The surface this binder covers is a run of helix, followed by a loop and a short piece of strand, on a putative quinol monooxygenase from Sediminibacterium. Charged side chains cluster at one end, and a more hydrophobic patch lies toward the other.

The target sequence is: MSQYALNTRFSAHPDKGDELLSLLMKANNIVSAAKGCRLYLISHEAEDKDVFWVNELWDTREDHAISLALDGSKELMVEAAHILAHEPKQVVLTPVGGKGAEG

The starting design, an 80-residue minibinder, is: DIEKELEAFIELLKELKSKTTKPFERWLLNKALDDAEDALDIYRRMKRNGRFDEDDVREFKALYLGMPTQYEVYLESAKQ

Predicted structure:
């Protein structure tokens, strides 16, 4: 099975970038213990600290789906509803190679 | 009947989306919709083929886990 990747852009309300970072770091703590998580890279846009990108790499789609139901995950997503100014932009990807990819 | 339940859930999500203005809530409904439509497509394929391919069953289970979670978060957010 090919791996499962997601790149997601999150836009916080003005002055809520620090809150969004804190939320994403809590999500990182959850997924770091989850089966199949290989990458959870949190970045803000170089010129906008209220806009974040998360690059995720999972062994399987199933592992990612299970992580959404782990203790704490729902609460973090509910918190996100108050912090985010715009719909996240998310692209689901199939890794095909390169440093960091399997094989 | 799983097919009818998925069809009804999809229609519910579309209705909720049409009434929802908060961006993250709309995104959650869109994600649940995408997962439900994918699950329905897989279920129809398995039913048409008369077989439960191992990869299809695994993907169906993953979708079935994800879409209720996203819907539950939507409901909790909408109460606040």
């Amino acid at each position: 099975m090919s791996q499962y990747a997601l790149n997601t852009r999150f836009s916080a309300h003005p002055d809520k970038g620090d809150e969004l970072l804190s939320l994403l770091m809590k999500a990182n703590n959850i997924v770091s213990a989850a089966k199949g998580c290989r990458l959870y890279l949190i970045s803000h846009e170089a010129e906008d600290k209220d806009v974040f990108w998360v690059n995720e790499l999972w062994d399987t789609r199933e592992d990612h789906a299970i992580s959404l139901a782990l203790d704490g995950s729902k609460e973090l997503m509910v918190e996100a509803a108050h912090i985010l100014a715009h719909e996240p932009k998310q692209v689901v990807l199939t890794p095909v190679g390169g440093k960091g990819a399997e094989g | 009947d799983i097919e009818k339940e998925l069809e009804a859930f999809i229609e519910l999500l579309k209705e909720l989306k049409s009434k929802t203005t908060k961006p993250f809530e709309r995104w959650l409904l869109n994600k649940a919709l995408d997962d439900a439509e994918d699950a329905l497509d897989i279920y129809r394929r398995m039913k048409r083929n008369g077989r439960f391919d191992e990869d299809d069953v695994r993907e169906f289970k993953a979708l079935y886990l994800g879409m209720p979670t996203q819907y539950e978060v939507y409901l909790e957010s909408a109460k606040q």

All the structures and binding outcomes here come from computation rather than measurement.

In the starting model, the binder's second helix sets Phe24 against the target's Met77, Ala80, Ala81, Leu84 and Pro88, with binder Trp27 alongside. Its third helix crosses target Leu68, Lys74 and Val78, and acidic residues from both helices meet target Arg61. Each variant below mutates the best binder so far, called the reference.

The first variant changes phenylalanine 9 to leucine, arginine 26 to lysine and alanine 62 to glycine. For this binder, the combination is predicted to hinder binding. Position 9, in the first helix, makes no lasting target contact either way. Lysine 26 still touches target Glu87 but lacks the arginine's salt bridge, and glycine removes the methyl group that rested on target Glu62. Either loss could contribute.

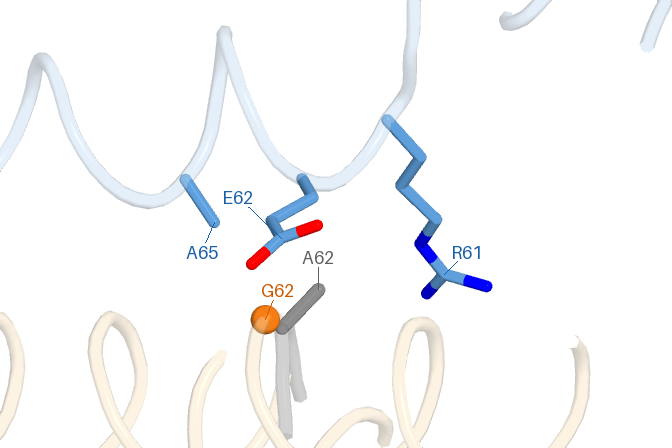
Alanine 62 to glycine, with the old side chain in gray, the new residue in orange and target Arg61, Glu62 and Ala65 in blue. Throughout, dashed lines are the polar contacts of just the one model drawn; the text follows the consensus of the predictions, so the two can differ.

Binding is next evaluated for lysine 31 to aspartate, aspartate 55 to glutamate and leucine 63 to valine, which together hurt it in the model. The short aspartate loses the lysine's hydrogen bond to target Gln90, and valine only grazes target Arg61, where leucine made close contact. Position 55 is marginal to begin with, so lost reach at 31 and 63 seems the likelier cause.

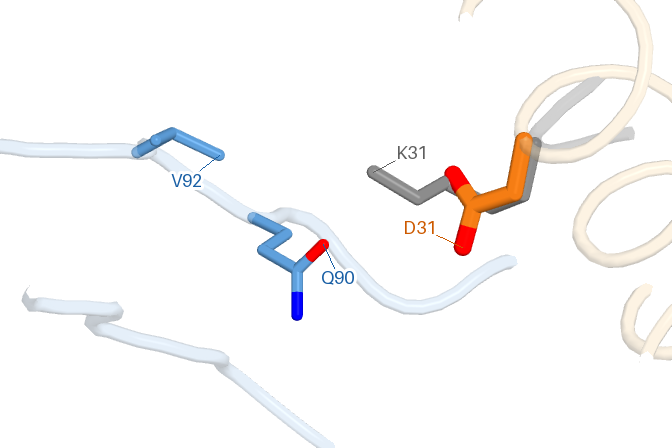
Lysine 31 to aspartate, near target Gln90 and Val92.

The variant with aspartate 35 to leucine, arginine 58 to tyrosine and valine 73 to isoleucine shows a predicted affinity loss. Leucine cannot replace the aspartate's salt bridge to target Arg61. Tyrosine settles against target Glu62 and Ile66, while isoleucine meets the same residues as valine. The missing charge pair is one suspect, though binder Arg26 also loses its bridge to target Glu87.

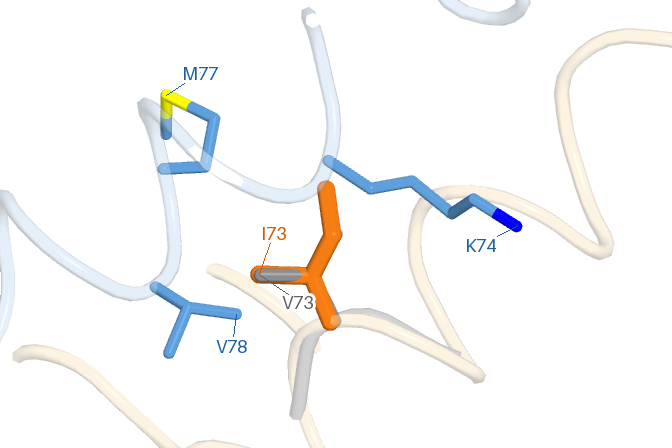
Valine 73 to isoleucine, with target Lys74, Met77 and Val78.

Changing lysine 31 to arginine, threonine 69 to arginine and glutamate 76 to tyrosine is expected to hinder binding. The hydrogen bond from position 31 to target Gln90 disappears, and position 69 keeps target Leu68 but trades Lys74 for Ala69. Tyrosine lies against target Lys74 and Val78, while binder Glu72 loses its salt bridge to that lysine. The extra bulk apparently does not repay the lost polar contacts.

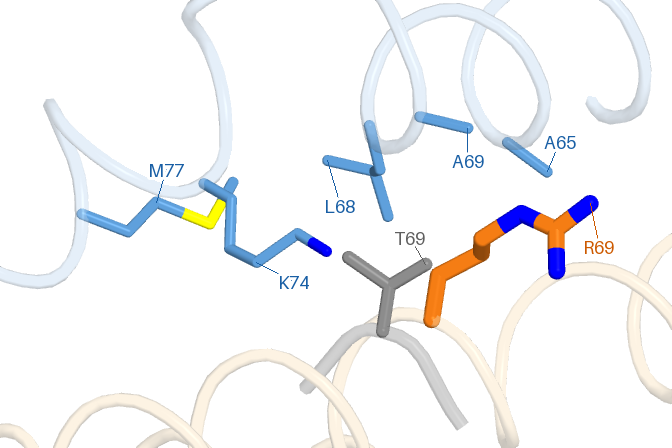
Threonine 69 to arginine, near target Leu68, Ala69 and Lys74.

Next come arginine 58 to tryptophan, glutamate 59 to isoleucine and glutamate 72 to glutamine, which hurt predicted binding badly. In the reference, these third-helix glutamates pair with target Arg61 and Lys74, respectively. Removing both charges may be the problem, but the variant cannot be placed reliably on the target, so its contacts are unknown.

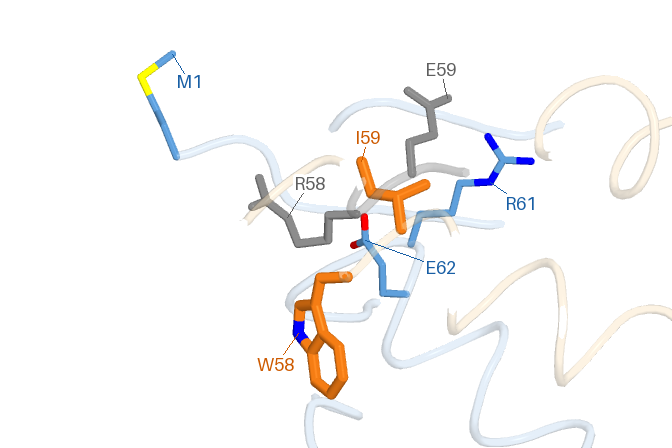
Glutamate 59 to isoleucine and arginine 58 to tryptophan, with target Met1, Arg61 and Glu62.

Combining phenylalanine 24 to tyrosine, arginine 58 to tyrosine and alanine 62 to glycine gives a predicted affinity gain, and all three enter the reference. Tyrosine 24 keeps its ring against target Ala80, Ala81, Leu84 and Pro88 and adds a hydrogen bond to the backbone of target Met77. Tyrosine 58 rests on target Glu62 and hydrogen bonds to Asp63, where arginine made only glancing contact. Glycine 62 skims the surface, and binder Thr69 gains a hydrogen bond to the backbone of target Leu68.

The mutations at 58 and 62 have each appeared in a losing variant, which makes position 24 a tempting explanation, but no variant isolates it.

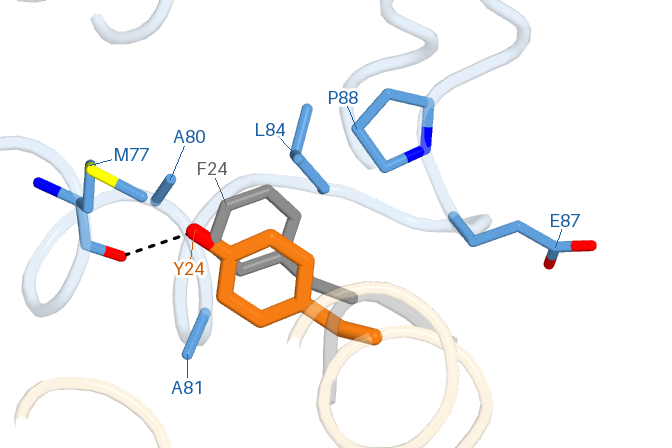
Phenylalanine 24 to tyrosine, among target Met77, Ala80, Ala81, Leu84 and Pro88.

For this binder, tryptophan 27 to valine, tyrosine 58 to tryptophan and threonine 69 to alanine are predicted to hinder binding severely. No dependable model of the complex emerges. In the reference, binder Trp27 spreads over target Glu87, Pro88 and Gln90 and hydrogen bonds to the proline's backbone. Valine has neither the broad ring nor its NH, and the other mutations remove hydroxyl groups at the interface, so several losses may add up.

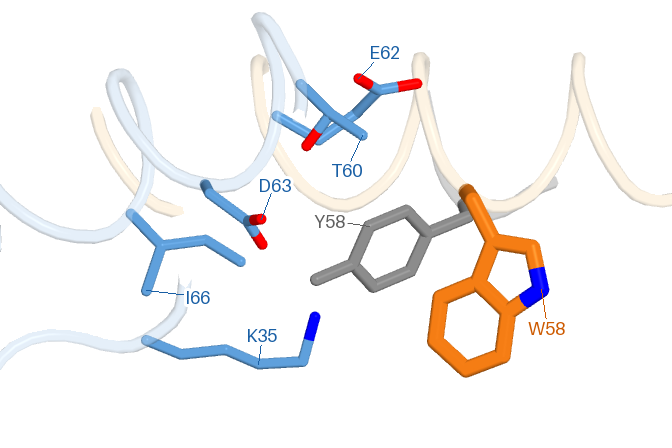
Tyrosine 58 to tryptophan, overlaid on the reference pose near target Glu62, Asp63 and Ile66.

Binding is evaluated for glutamine 70 to leucine alone, which helps in the model and is carried forward. Both side chains sit against target Leu68 from the third helix. Since the partner is unchanged, the benefit probably comes from its hydrophobic surface meeting another leucine instead of an amide, which is costly to pull out of water.

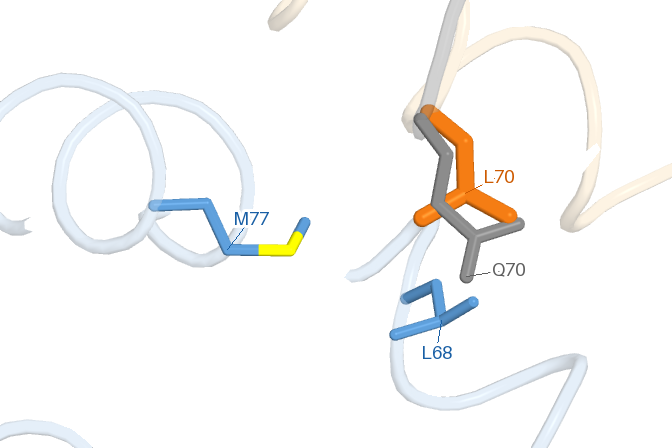
Glutamine 70 to leucine, with target Leu68 and Met77.

The variant carrying aspartate 34 to glutamate, tyrosine 58 to arginine and glutamate 72 to leucine brings a predicted affinity gain and becomes the reference. The restored arginine gives up the tyrosine's contacts with target Asp63 and Ile66 but forms a salt bridge with target Glu62. Binder Glu59, which had been uncomfortably close to that same acid, pairs with target Arg61 again. Leucine 72 leans on target Lys74 as the glutamate did, and glutamate 34 has no lasting contact. Better charge matching is a plausible reason, though the three mutations share the result.

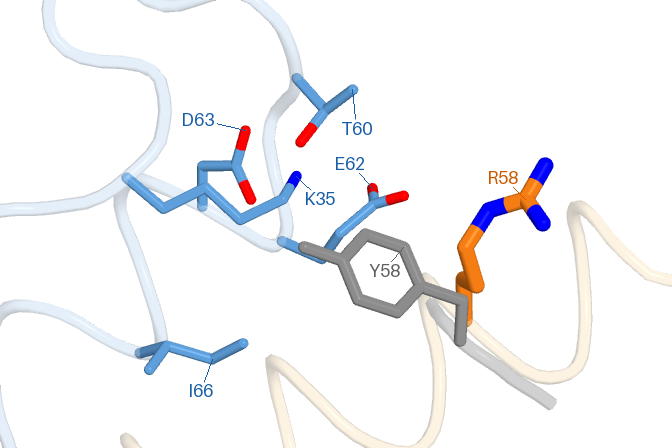
Tyrosine 58 to arginine, near target Glu62, Asp63 and Ile66.

Together, aspartate 38 to serine, arginine 58 to tyrosine and glutamate 59 to lysine are expected to hinder binding greatly. Target Arg61 loses its salt bridges to positions 38 and 59, receiving only a hydrogen bond from serine in return. The new lysine touches target Glu62 without bridging to it, and tyrosine forfeits the arginine's bridge there. Dismantling so much of the charged network likely explains the drop.

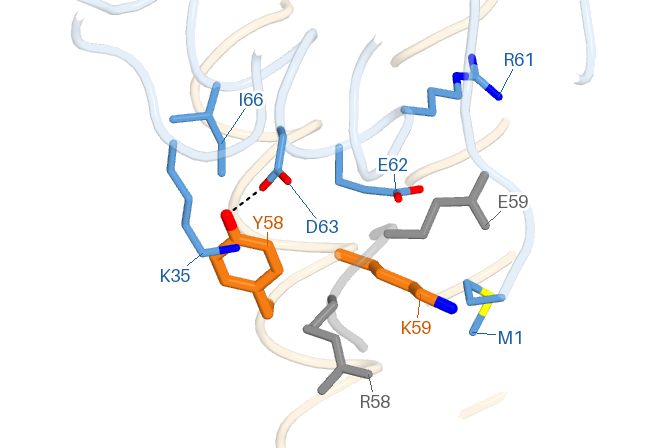
Arginine 58 to tyrosine and glutamate 59 to lysine, with target Lys35, Arg61, Glu62 and Asp63.

Evaluated on its own, arginine 58 to tyrosine hurts predicted binding. Tyrosine hydrogen bonds to target Lys35 and Asp63 and still touches Glu62, but the salt bridge is gone. In this reference, a positive charge beside target Glu62 appears to be worth more than those hydrogen bonds. A mutation that once belonged to a winning group need not be helpful by itself.

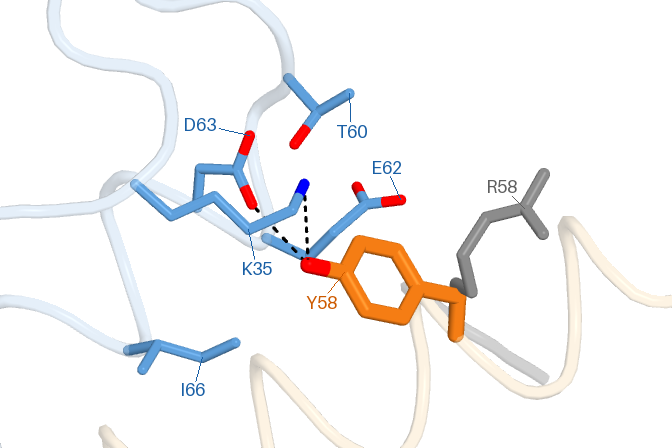
Arginine 58 to tyrosine, near target Lys35, Glu62 and Asp63.

With asparagine 30 to lysine, aspartate 35 to asparagine and asparagine 49 to threonine, the prediction is an affinity loss. All lie in the second helix. Lysine 30 gains a salt bridge to target Glu87, while position 49 stays off the interface. Asparagine 35 reduces the salt bridge with target Arg61 to a hydrogen bond, and binder Leu72 slips away from target Lys74. This suggests that a new charge pair elsewhere does not readily replace one at target Arg61.

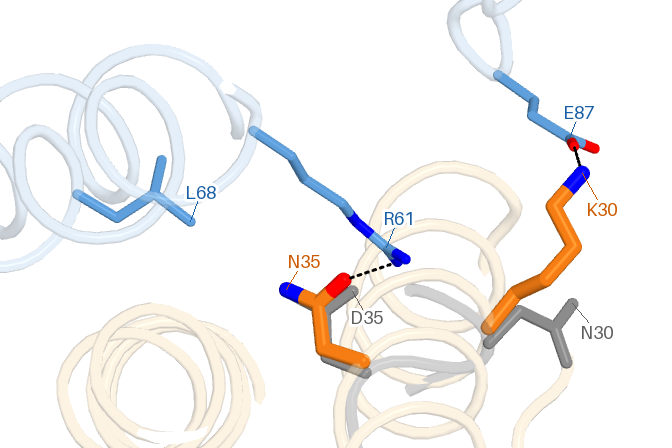
Aspartate 35 to asparagine and asparagine 30 to lysine, with target Arg61, Leu68 and Glu87.

For this binder, arginine 26 to lysine, arginine 58 to tyrosine and tyrosine 64 to phenylalanine sharply hinder modelled binding. Position 58 again loses its salt bridge, and binder Glu59 now leaves target Arg61 to sit near the like charge of target Glu62. That repulsion may deepen the loss. Positions 26 and 64 have no lasting target contacts before or after, so any part they play is unexplained.

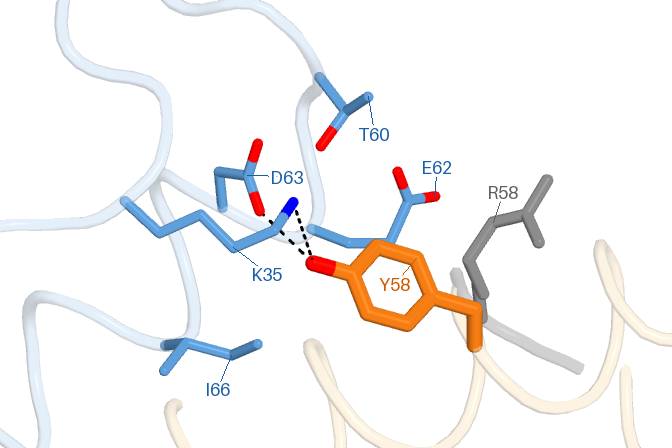
Arginine 58 to tyrosine, beside target Glu62, Asp63 and Ile66.

Binding is then evaluated for glutamate 59 to asparagine, which by itself hurts the prediction severely. The glutamate both lies against target Arg61 and pairs with its charge, whereas the shorter, neutral asparagine holds no stable contact. Binder Asp38 and Leu72 also lose packing against target Arg61 and Lys74, respectively, hinting that this glutamate helps seat the wider interface.

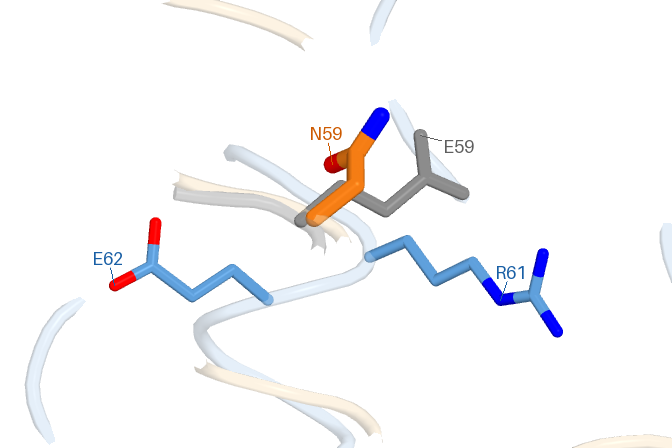
Glutamate 59 to asparagine, with target Arg61 and Glu62.

The variant with only arginine 26 to lysine comes out about level in predicted affinity, and the reference keeps its arginine. This position bridged to target Glu87 in the starting design, but here neither side chain engages the target consistently. A swap that preserves charge presumably has little to disturb.

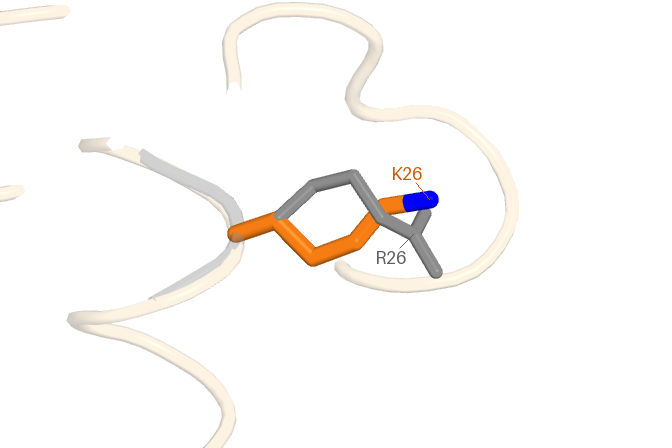
Arginine 26 to lysine, with no target residue near enough to show.

Changing aspartate 55 to serine, arginine 58 to tyrosine and glutamate 59 to lysine is predicted to hinder binding. Position 55 stays clear of the target, while 58 and 59 lose their salt bridges to target Glu62 and Arg61, the probable cost. Both new side chains touch target Glu62, and tyrosine hydrogen bonds to target Asp63. The contacts do not settle why this loss is milder than that of asparagine 59 alone.

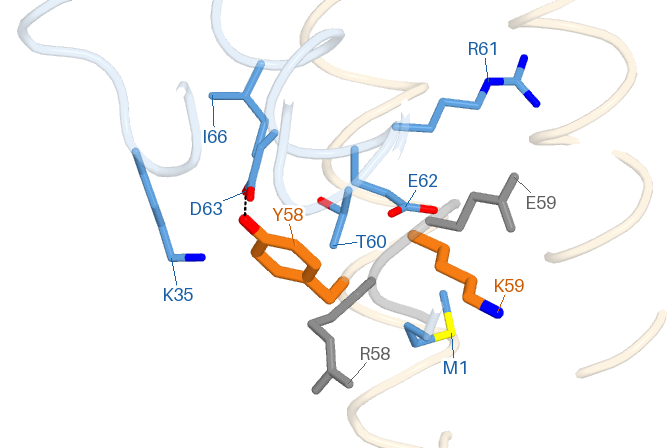
Arginine 58 to tyrosine and glutamate 59 to lysine, near target Arg61, Glu62, Asp63 and Ile66.

The variant combining tryptophan 27 to asparagine, leucine 72 to serine and valine 73 to methionine hurts computed binding greatly. Its position on the target is too uncertain to read contacts from. Asparagine removes the ring that covered target Pro88, serine shortens the side chain beside target Lys74, and a long, flexible methionine replaces the compact valine against target Lys74, Met77 and Val78. Lost hydrophobic packing is a reasonable guess.

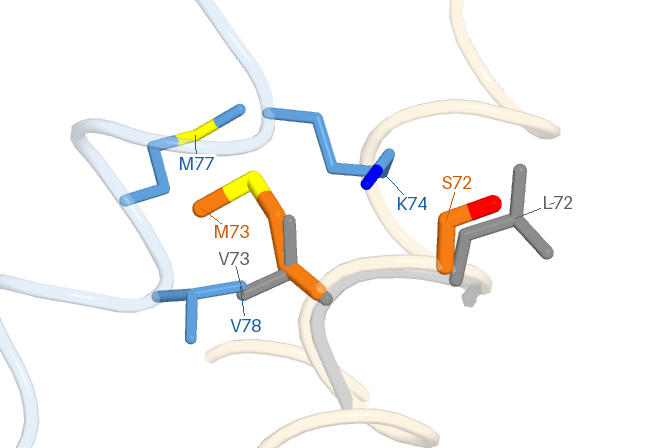
Valine 73 to methionine and leucine 72 to serine, overlaid on the reference pose with target Lys74, Met77 and Val78.

The best design overall carries phenylalanine 24 to tyrosine, aspartate 34 to glutamate, alanine 62 to glycine, glutamine 70 to leucine and glutamate 72 to leucine, with position 58 back at its original arginine. It is predicted to bind far better than the start, and its interface is modelled with confidence.

Its sequence is: DIEKELEAFIELLKELKSKTTKPYERWLLNKALEDAEDALDIYRRMKRNGRFDEDDVREFKGLYLGMPTLYLVYLESAKQ

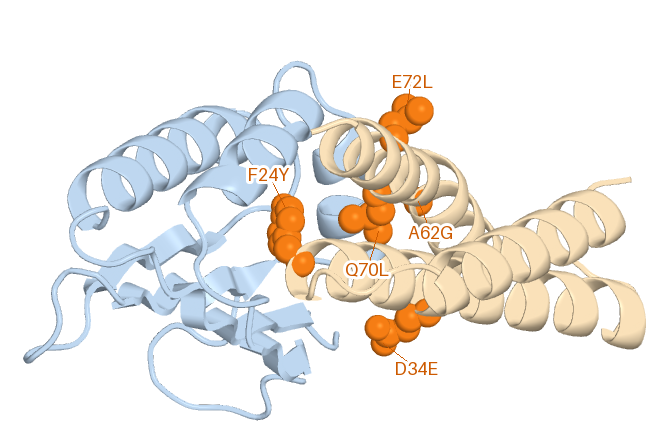
The final complex, with the target in pale blue, the binder in pale orange and the side chains that differ from the start as orange spheres.

At the charged end of this site, the predictions favor acids at binder positions 35, 38 and 59 around target Arg61, with leucine 63 beside them, and arginine 58 opposite target Glu62. Single mutations support glutamate 59 and arginine 58 directly, while the evidence for the others comes from combinations. Along the third helix, they favor a hydrophobic leucine at 70 against target Leu68, also tested alone, in the company of threonine 69, leucine 72 and valine 73.

Toward the target's loop, the favored design uses aromatic side chains that can also hydrogen bond to backbone: tyrosine 24 to target Met77, and tryptophan 27 to target Pro88. Binder lysine 31 reaches target Gln90 nearby. Both variants that shrink the tryptophan fare very poorly, although each carries other mutations. The predictions argue against giving up that ring, against neutralizing or reversing the acids facing target Arg61, and against trading the salt bridge at target Glu62 for a tyrosine's hydrogen bonds.